# Nanobody substitutions against antibiotic biosynthesis monooxygenase

The target was an antibiotic biosynthesis monooxygenase from Actinomycetota.

Target sequence: MSQILVVATLKIQDGKVDEAVAALTPVVEATHEEEGCLSYVLHRDINDPNTLVFVERWASQEALNGHMQQPHMLKLVELAGTMLAEPPQITFCESLGIGSSPKGSFDS

Starting nanobody, numbered sequentially along the chain: QLQLVESGGGLVQAGGSMRLSCAASRNVGIDWVGWHRQAPGKQRELVAKIYGDDIDYADSVKGRFTISRDNTKNTVYLQMNSLKVEDTAVYYCAAFVFSERQSYWGQGTQVTVSS

Predicted complex (target, then binder):
Amino acid sequence: MSQILVVATLKIQDGKVDEAVAALTPVVEATHEEEGCLSYVLHRDINDPNTLVFVERWASQEALNGHMQQPHMLKLVELAGTMLAEPPQITFCESLGIGSSPKGSFDS
Amino acid sequence: QLQLVESGGGLVQAGGSMRLSCAASRNVGIDWVGWHRQAPGKQRELVAKIYGDDIDYADSVKGRFTISRDNTKNTVYLQMNSLKVEDTAVYYCAAFVFSERQSYWGQGTQVTVSS
């Protein structure tokens, strides 16, 4: 099964970033308990403090589909409605395996 | 691919009214839809959005602008009343479809408010 990498960029409304991180924390914690979540890491853009970035790794498409149906993901939709300045930008990726191991892949 | 097409922009005098439309190319579940605007030299800003059963407006337009949605026509509207010169911008429609985990943007429509 091919792993799926997800990069999700969240532009937060000015003045709401700390509130957004606090609201996302239980979502992150619940997501870490899901079967097939290999990593789920929230980042902040170092040049734009209102931009948060999820970098996610999922064991399979089935795991990602199951994630999208979880109760904590429904809470994320509500948070998006109250805290985002724009719709999220989401890219679904597979790694190309270019270069040397382990630096060229996540399958170590 | 879902396409969003804005229409209804143009030139209007201050104090006037204008209605923008955003037509979606397919009948899909849209969980978040809104209008944004970008004035020359400025960052793009949220104007109004619908998410679930809730509607939010930027403070600068509250009481003057109304967002609405007609699901039978896959269209979202922005009614703009009491227009000010400061409302001059390119207006963009944006949508998020949760089941696809995907966002879409229109190409924009120019609104110019003259004094």

Nothing was measured: all structures and effects on binding were computed.

## K49R and S103T

Predicted affinity following K49R and S103T turned out lower. The binder's K49 had hydrogen-bonded to the target backbone at G81 and L84, while its S103 had touched target P87 and bonded to the P88 backbone. The mutant could not be placed reliably, and neither substitution could be blamed alone.

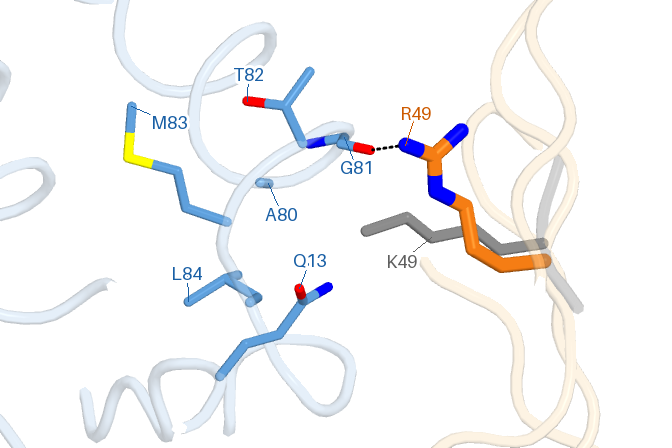
K49R beside target G81 and L84, with the old side chain gray, the new one orange and target residues blue. Dashes in these pictures mark polar contacts in a single prediction; the text counts only contacts that most of the models share.

## F98W and R101Y

The binding outlook for F98W with R101Y was likely neutral. Binder W98 kept target M73 and V77 but lost M68. Binder Y101 gave up arginine's salt bridge to target E56 and added M73 to its nonpolar contacts. The starting design remained the incumbent.

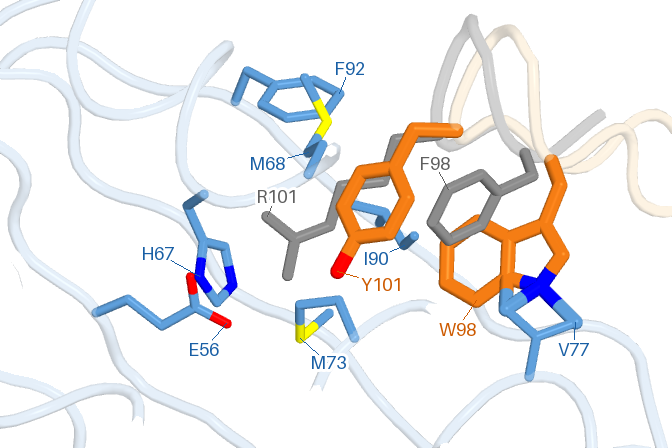
F98W and R101Y near target E56, M68, M73 and V77.

## Y51D

The computed verdict on Y51D was reduced binding. Tyrosine had rested on target G81 and T82, whereas aspartate reached only G81. A new hydrogen bond to that backbone apparently did not replace the ring's packing.

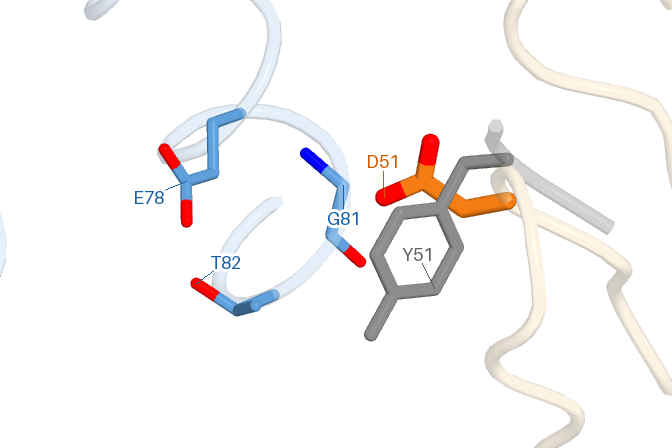
Y51D near target E78, G81 and T82.

## K49R, D56E, A95R and R101K

Weaker binding was computed for K49R, D56E, A95R and R101K together. The binder's new E56 engaged target Q13 and K16, but K101 lost target E56 and I90, and R49 lost the bond to target L84. Binder R95 only grazed the target. No single cause could be isolated.

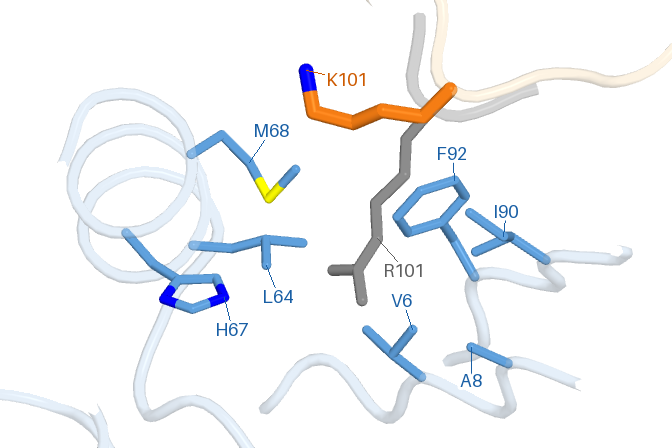
R101K near target M68, I90 and F92.

## R101L

Predicted affinity following R101L turned out higher, and this mutant became the incumbent. Leucine gave up the salt bridge to target E56 but stayed against M68, I90 and F92, a hydrophobic patch that plausibly suited a compact nonpolar side chain. Elsewhere, binder W32 and L46 gained contact with target G81 and Q13 respectively, and binder D56 formed a salt bridge with target K16.

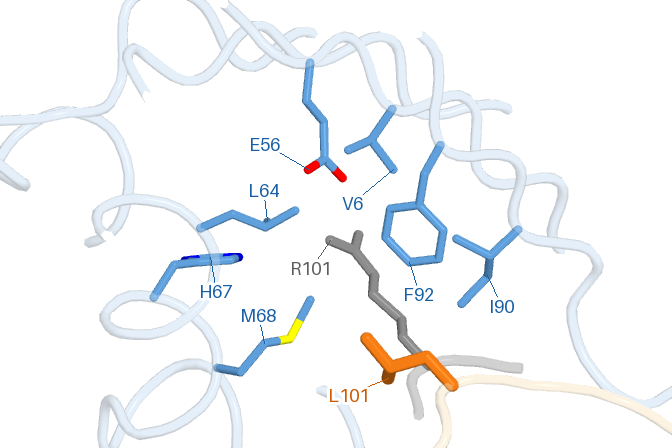
R101L near target E56, M68, I90 and F92.

## F96S

The predicted binding outlook for F96S was strongly negative. Phenylalanine had covered target P88 and I90, while serine touched only P87, probably leaving nonpolar surface unfilled in this version of CDR3.

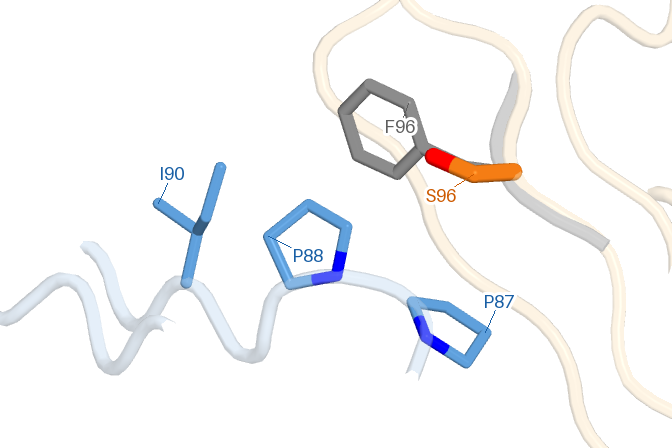
F96S beside target P87, P88 and I90.

## F96V

The modelled verdict on F96V was greatly reduced binding. Valine touched target P87 and P88 but fell short of I90, and binder R44 lost its salt bridge to target E86. Hydrophobicity alone seemed insufficient to replace the ring.

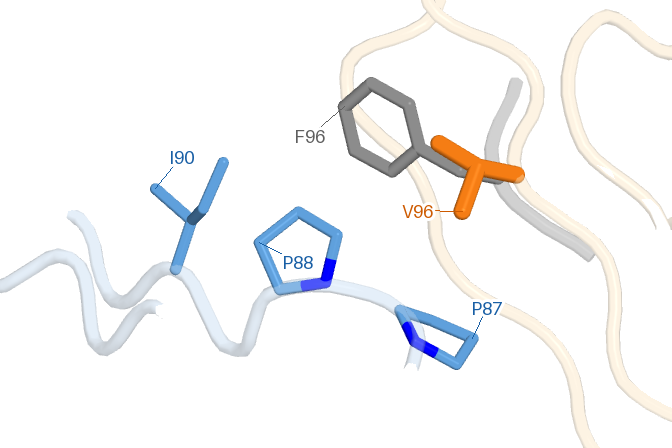
F96V beside target P87, P88 and I90.

## S103V

Much weaker binding was computed for S103V, and no dependable complex emerged. Serine had sat against target P87 and bonded to the P88 backbone, where a branched side chain may have been too bulky.

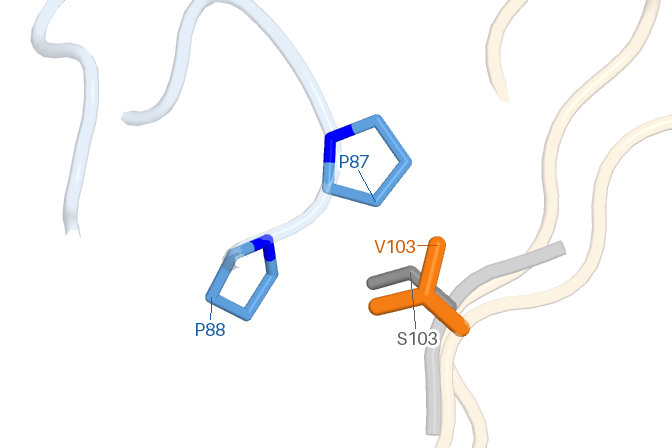
S103V beside target P87 and P88.

## V28I, I30G, G52R and L101R

Predicted affinity following V28I, I30G, G52R and L101R turned out about unchanged, so the incumbent stayed. Binder positions 28, 30 and 52 made no lasting contact before or after. The restored R101 kept target M68 and F92 but lost I90.

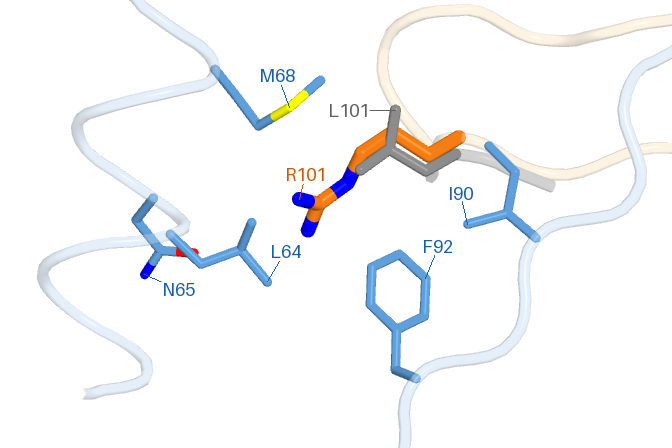
L101R near target M68, I90 and F92.

## F96I and L101G

For F96I with L101G, the computed binding outlook was very poor. Isoleucine met target P87 instead of P88 and I90, and glycine abandoned M68, I90 and F92. The combined loss of nonpolar packing was the likely cause.

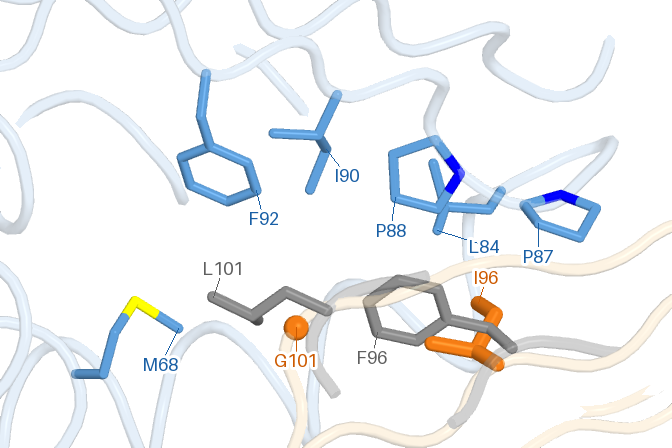
F96I and L101G near target M68, P87, I90 and F92.

## S103W

The predicted verdict on S103W was sharply reduced binding. The mutant found no convincing placement, consistent with too little room for an indole where serine had met target P87 and P88.

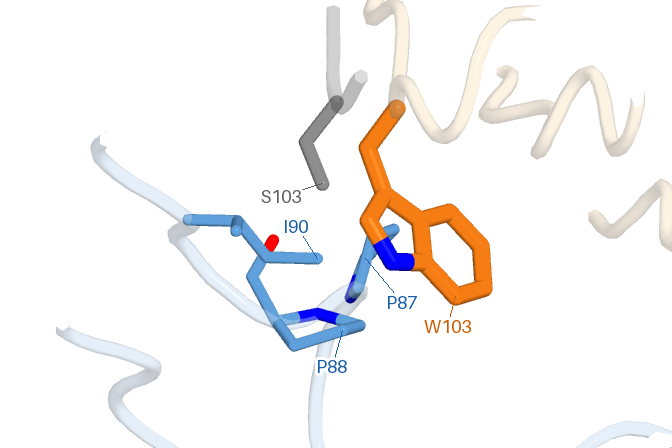
S103W beside target P87, P88 and I90.

## S103R

Far weaker binding was computed for S103R. Arginine formed a salt bridge with target E86 and touched Q89, but lost the P88 backbone bond. Binder framework residues H36, R44 and L46 lost interactions with target A85, E86 and Q13 respectively, so the new salt bridge apparently came at the expense of existing contacts.

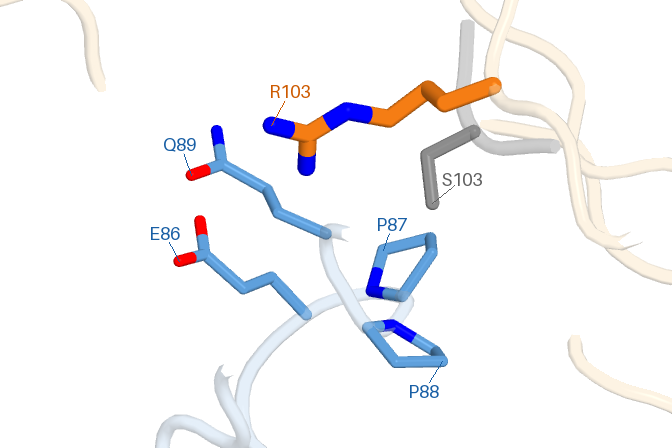
S103R beside target E86, P87, P88 and Q89.

## G52K, F96S, F98L and S99Y

Predicted affinity following G52K, F96S, F98L and S99Y turned out higher, and all four entered the incumbent. Binder K52 formed a salt bridge with target E78, whose side chain also accepted a hydrogen bond from binder Y51. The binder's S96 and Y99 only brushed the target, while its residue 98 shifted from target V77 to P88.

F96S alone had been very unfavorable. Here leucine may have compensated by covering target P88, although no mutant isolated that effect.

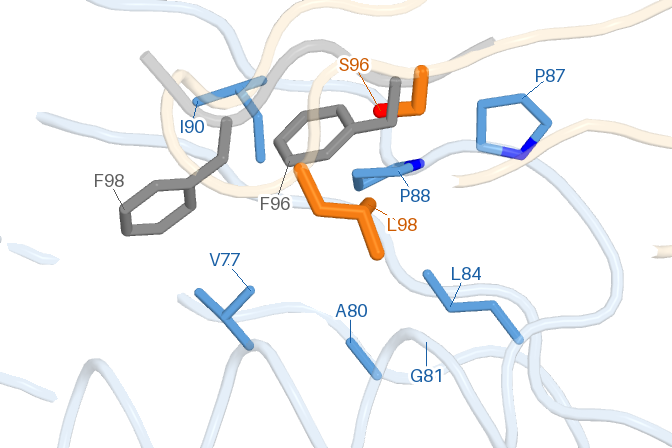
F98L and F96S near target V77, P87 and P88.

## K49T, D56H, A95F and S103Y

The modelled binding outlook for K49T, D56H, A95F and S103Y was strongly negative, and the complex was too uncertain to interpret. The substitutions replaced the binder's polar partners for target G81, Q13 and K16 and added bulk near target P87, any of which could have contributed.

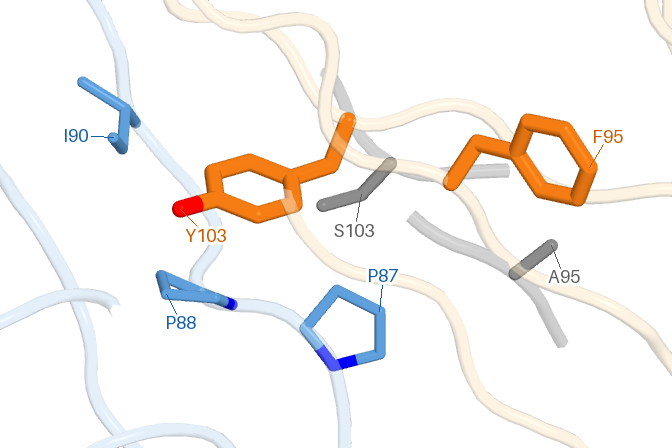
S103Y and A95F near target P87, P88 and I90.

## V28I, L98Y, Y99S and L101Y

The computed verdict on V28I, L98Y, Y99S and L101Y was greatly reduced binding. Binder Y98 left target P88 for V77, and binder Y101 kept target M68 but lost I90. Neither I28 nor S99 in the binder made lasting contact. With its F96 already gone, CDR3 may have depended on the leucines to cover this surface.

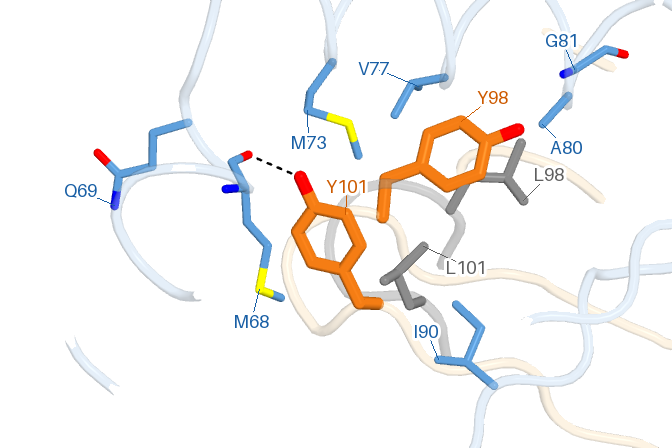
L101Y and L98Y near target M68, V77 and I90.

## K52G and D56G

Much weaker binding was computed for K52G with D56G, and the mutant had no reliable bound arrangement. The glycines removed the side chains that had formed salt bridges with target E78 and K16, and may also have loosened CDR2.

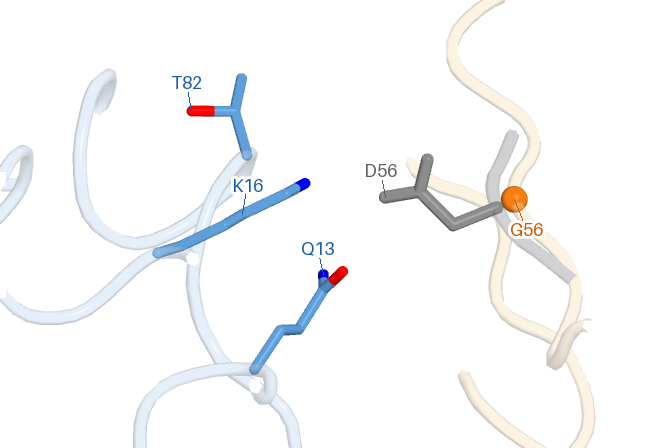
D56G, overlaid on the incumbent's pose, near target Q13, K16 and T82.

## K52R and A95R

Predicted affinity following K52R and A95R turned out higher, and both were carried forward. Binder R52 kept the salt bridge to target E78, while binder R95 made no steady contact. The binder's Y99 now lay against target V77 and E78 and hydrogen-bonded to the latter. That may have outweighed the backbone bonds lost by binder W32 and S103, but neither substitution could be credited alone.

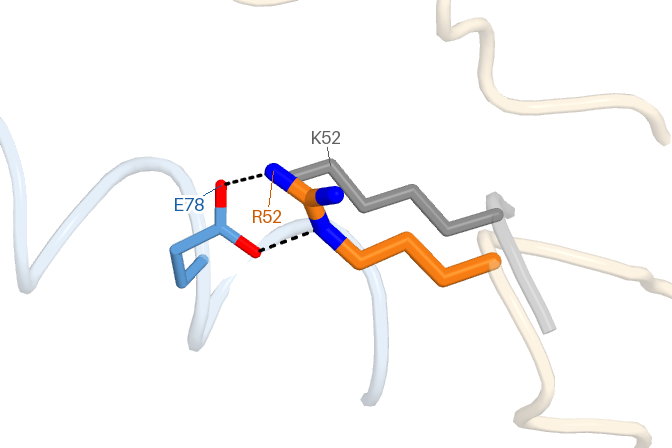
K52R beside target E78.

## Y51W and D54T

The predicted binding outlook for Y51W with D54T was very poor. Tryptophan spread over more of the target and bonded to the backbone of target E78 instead of its side chain. Threonine lost aspartate's contact with target T82. With backbone bonds also regained elsewhere, the contacts did not readily explain so large a drop.

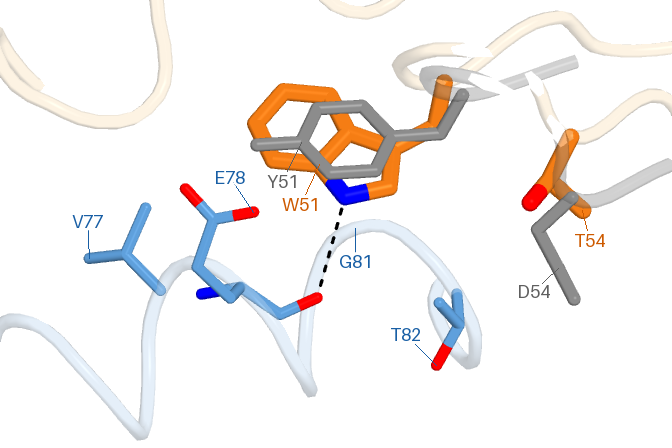
Y51W and D54T near target V77, E78, G81 and T82.

## I30K, D56G, S96F and Y99S

The modelled verdict on I30K, D56G, S96F and Y99S was sharply reduced binding. Binder F96 regained target P88 and I90, and binder K30 stayed off the interface. However, glycine lost target Q13 and K16, and serine lost L74, V77 and E78, which probably cost more than the ring restored.

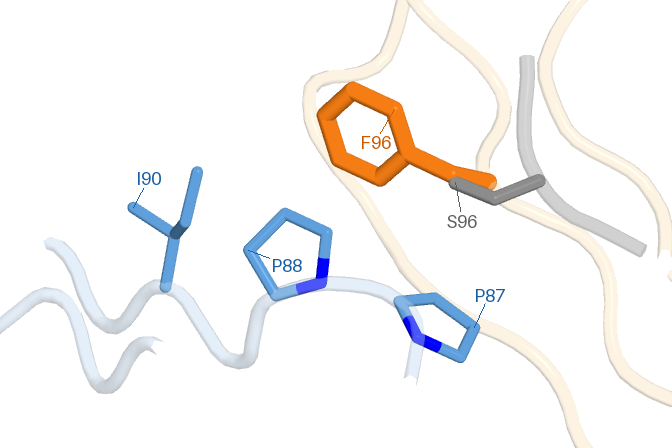
S96F beside target P87, P88 and I90.

## The final design

The best design was the incumbent established by K52R and A95R. Relative to the start it carried G52R, A95R, F96S, F98L, S99Y and R101L, and it was predicted to bind far better, through a confidently modelled interface.

Final sequence: QLQLVESGGGLVQAGGSMRLSCAASRNVGIDWVGWHRQAPGKQRELVAKIYRDDIDYADSVKGRFTISRDNTKNTVYLQMNSLKVEDTAVYYCARSVLYELQSYWGQGTQVTVSS

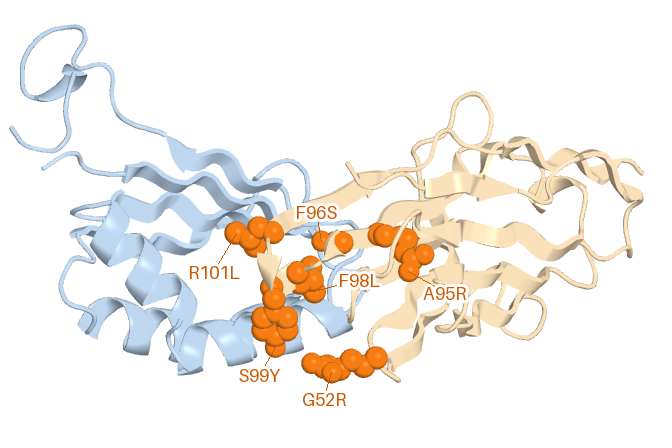
The final complex, with the target pale blue, the binder pale orange and side chains that differ from the start as orange spheres.

## What the predictions favored

The predictions favored close packing around the target's L84 to P88 loop, supplied by binder W32, A94, L98 and W105, with binder H36 bonded to the backbone of target A85 and binder R44 paired with target E86. Leucine at binder position 101 suited target M68 and I90, and was the only gain isolated by a single substitution.

Polar partners surrounded this core. Target E78 was met by a positive side chain at binder position 52 and tyrosines at 51 and 99. Binder D56 engaged target Q13 and K16, and binder K49 bonded to the backbone of target G81.

The predictions disfavored every mutant that enlarged binder S103 or replaced Y51. They also argued against stripping the charged side chains from CDR2, and against shrinking binder F96 unless another residue, such as L98, took over the nearby nonpolar surface.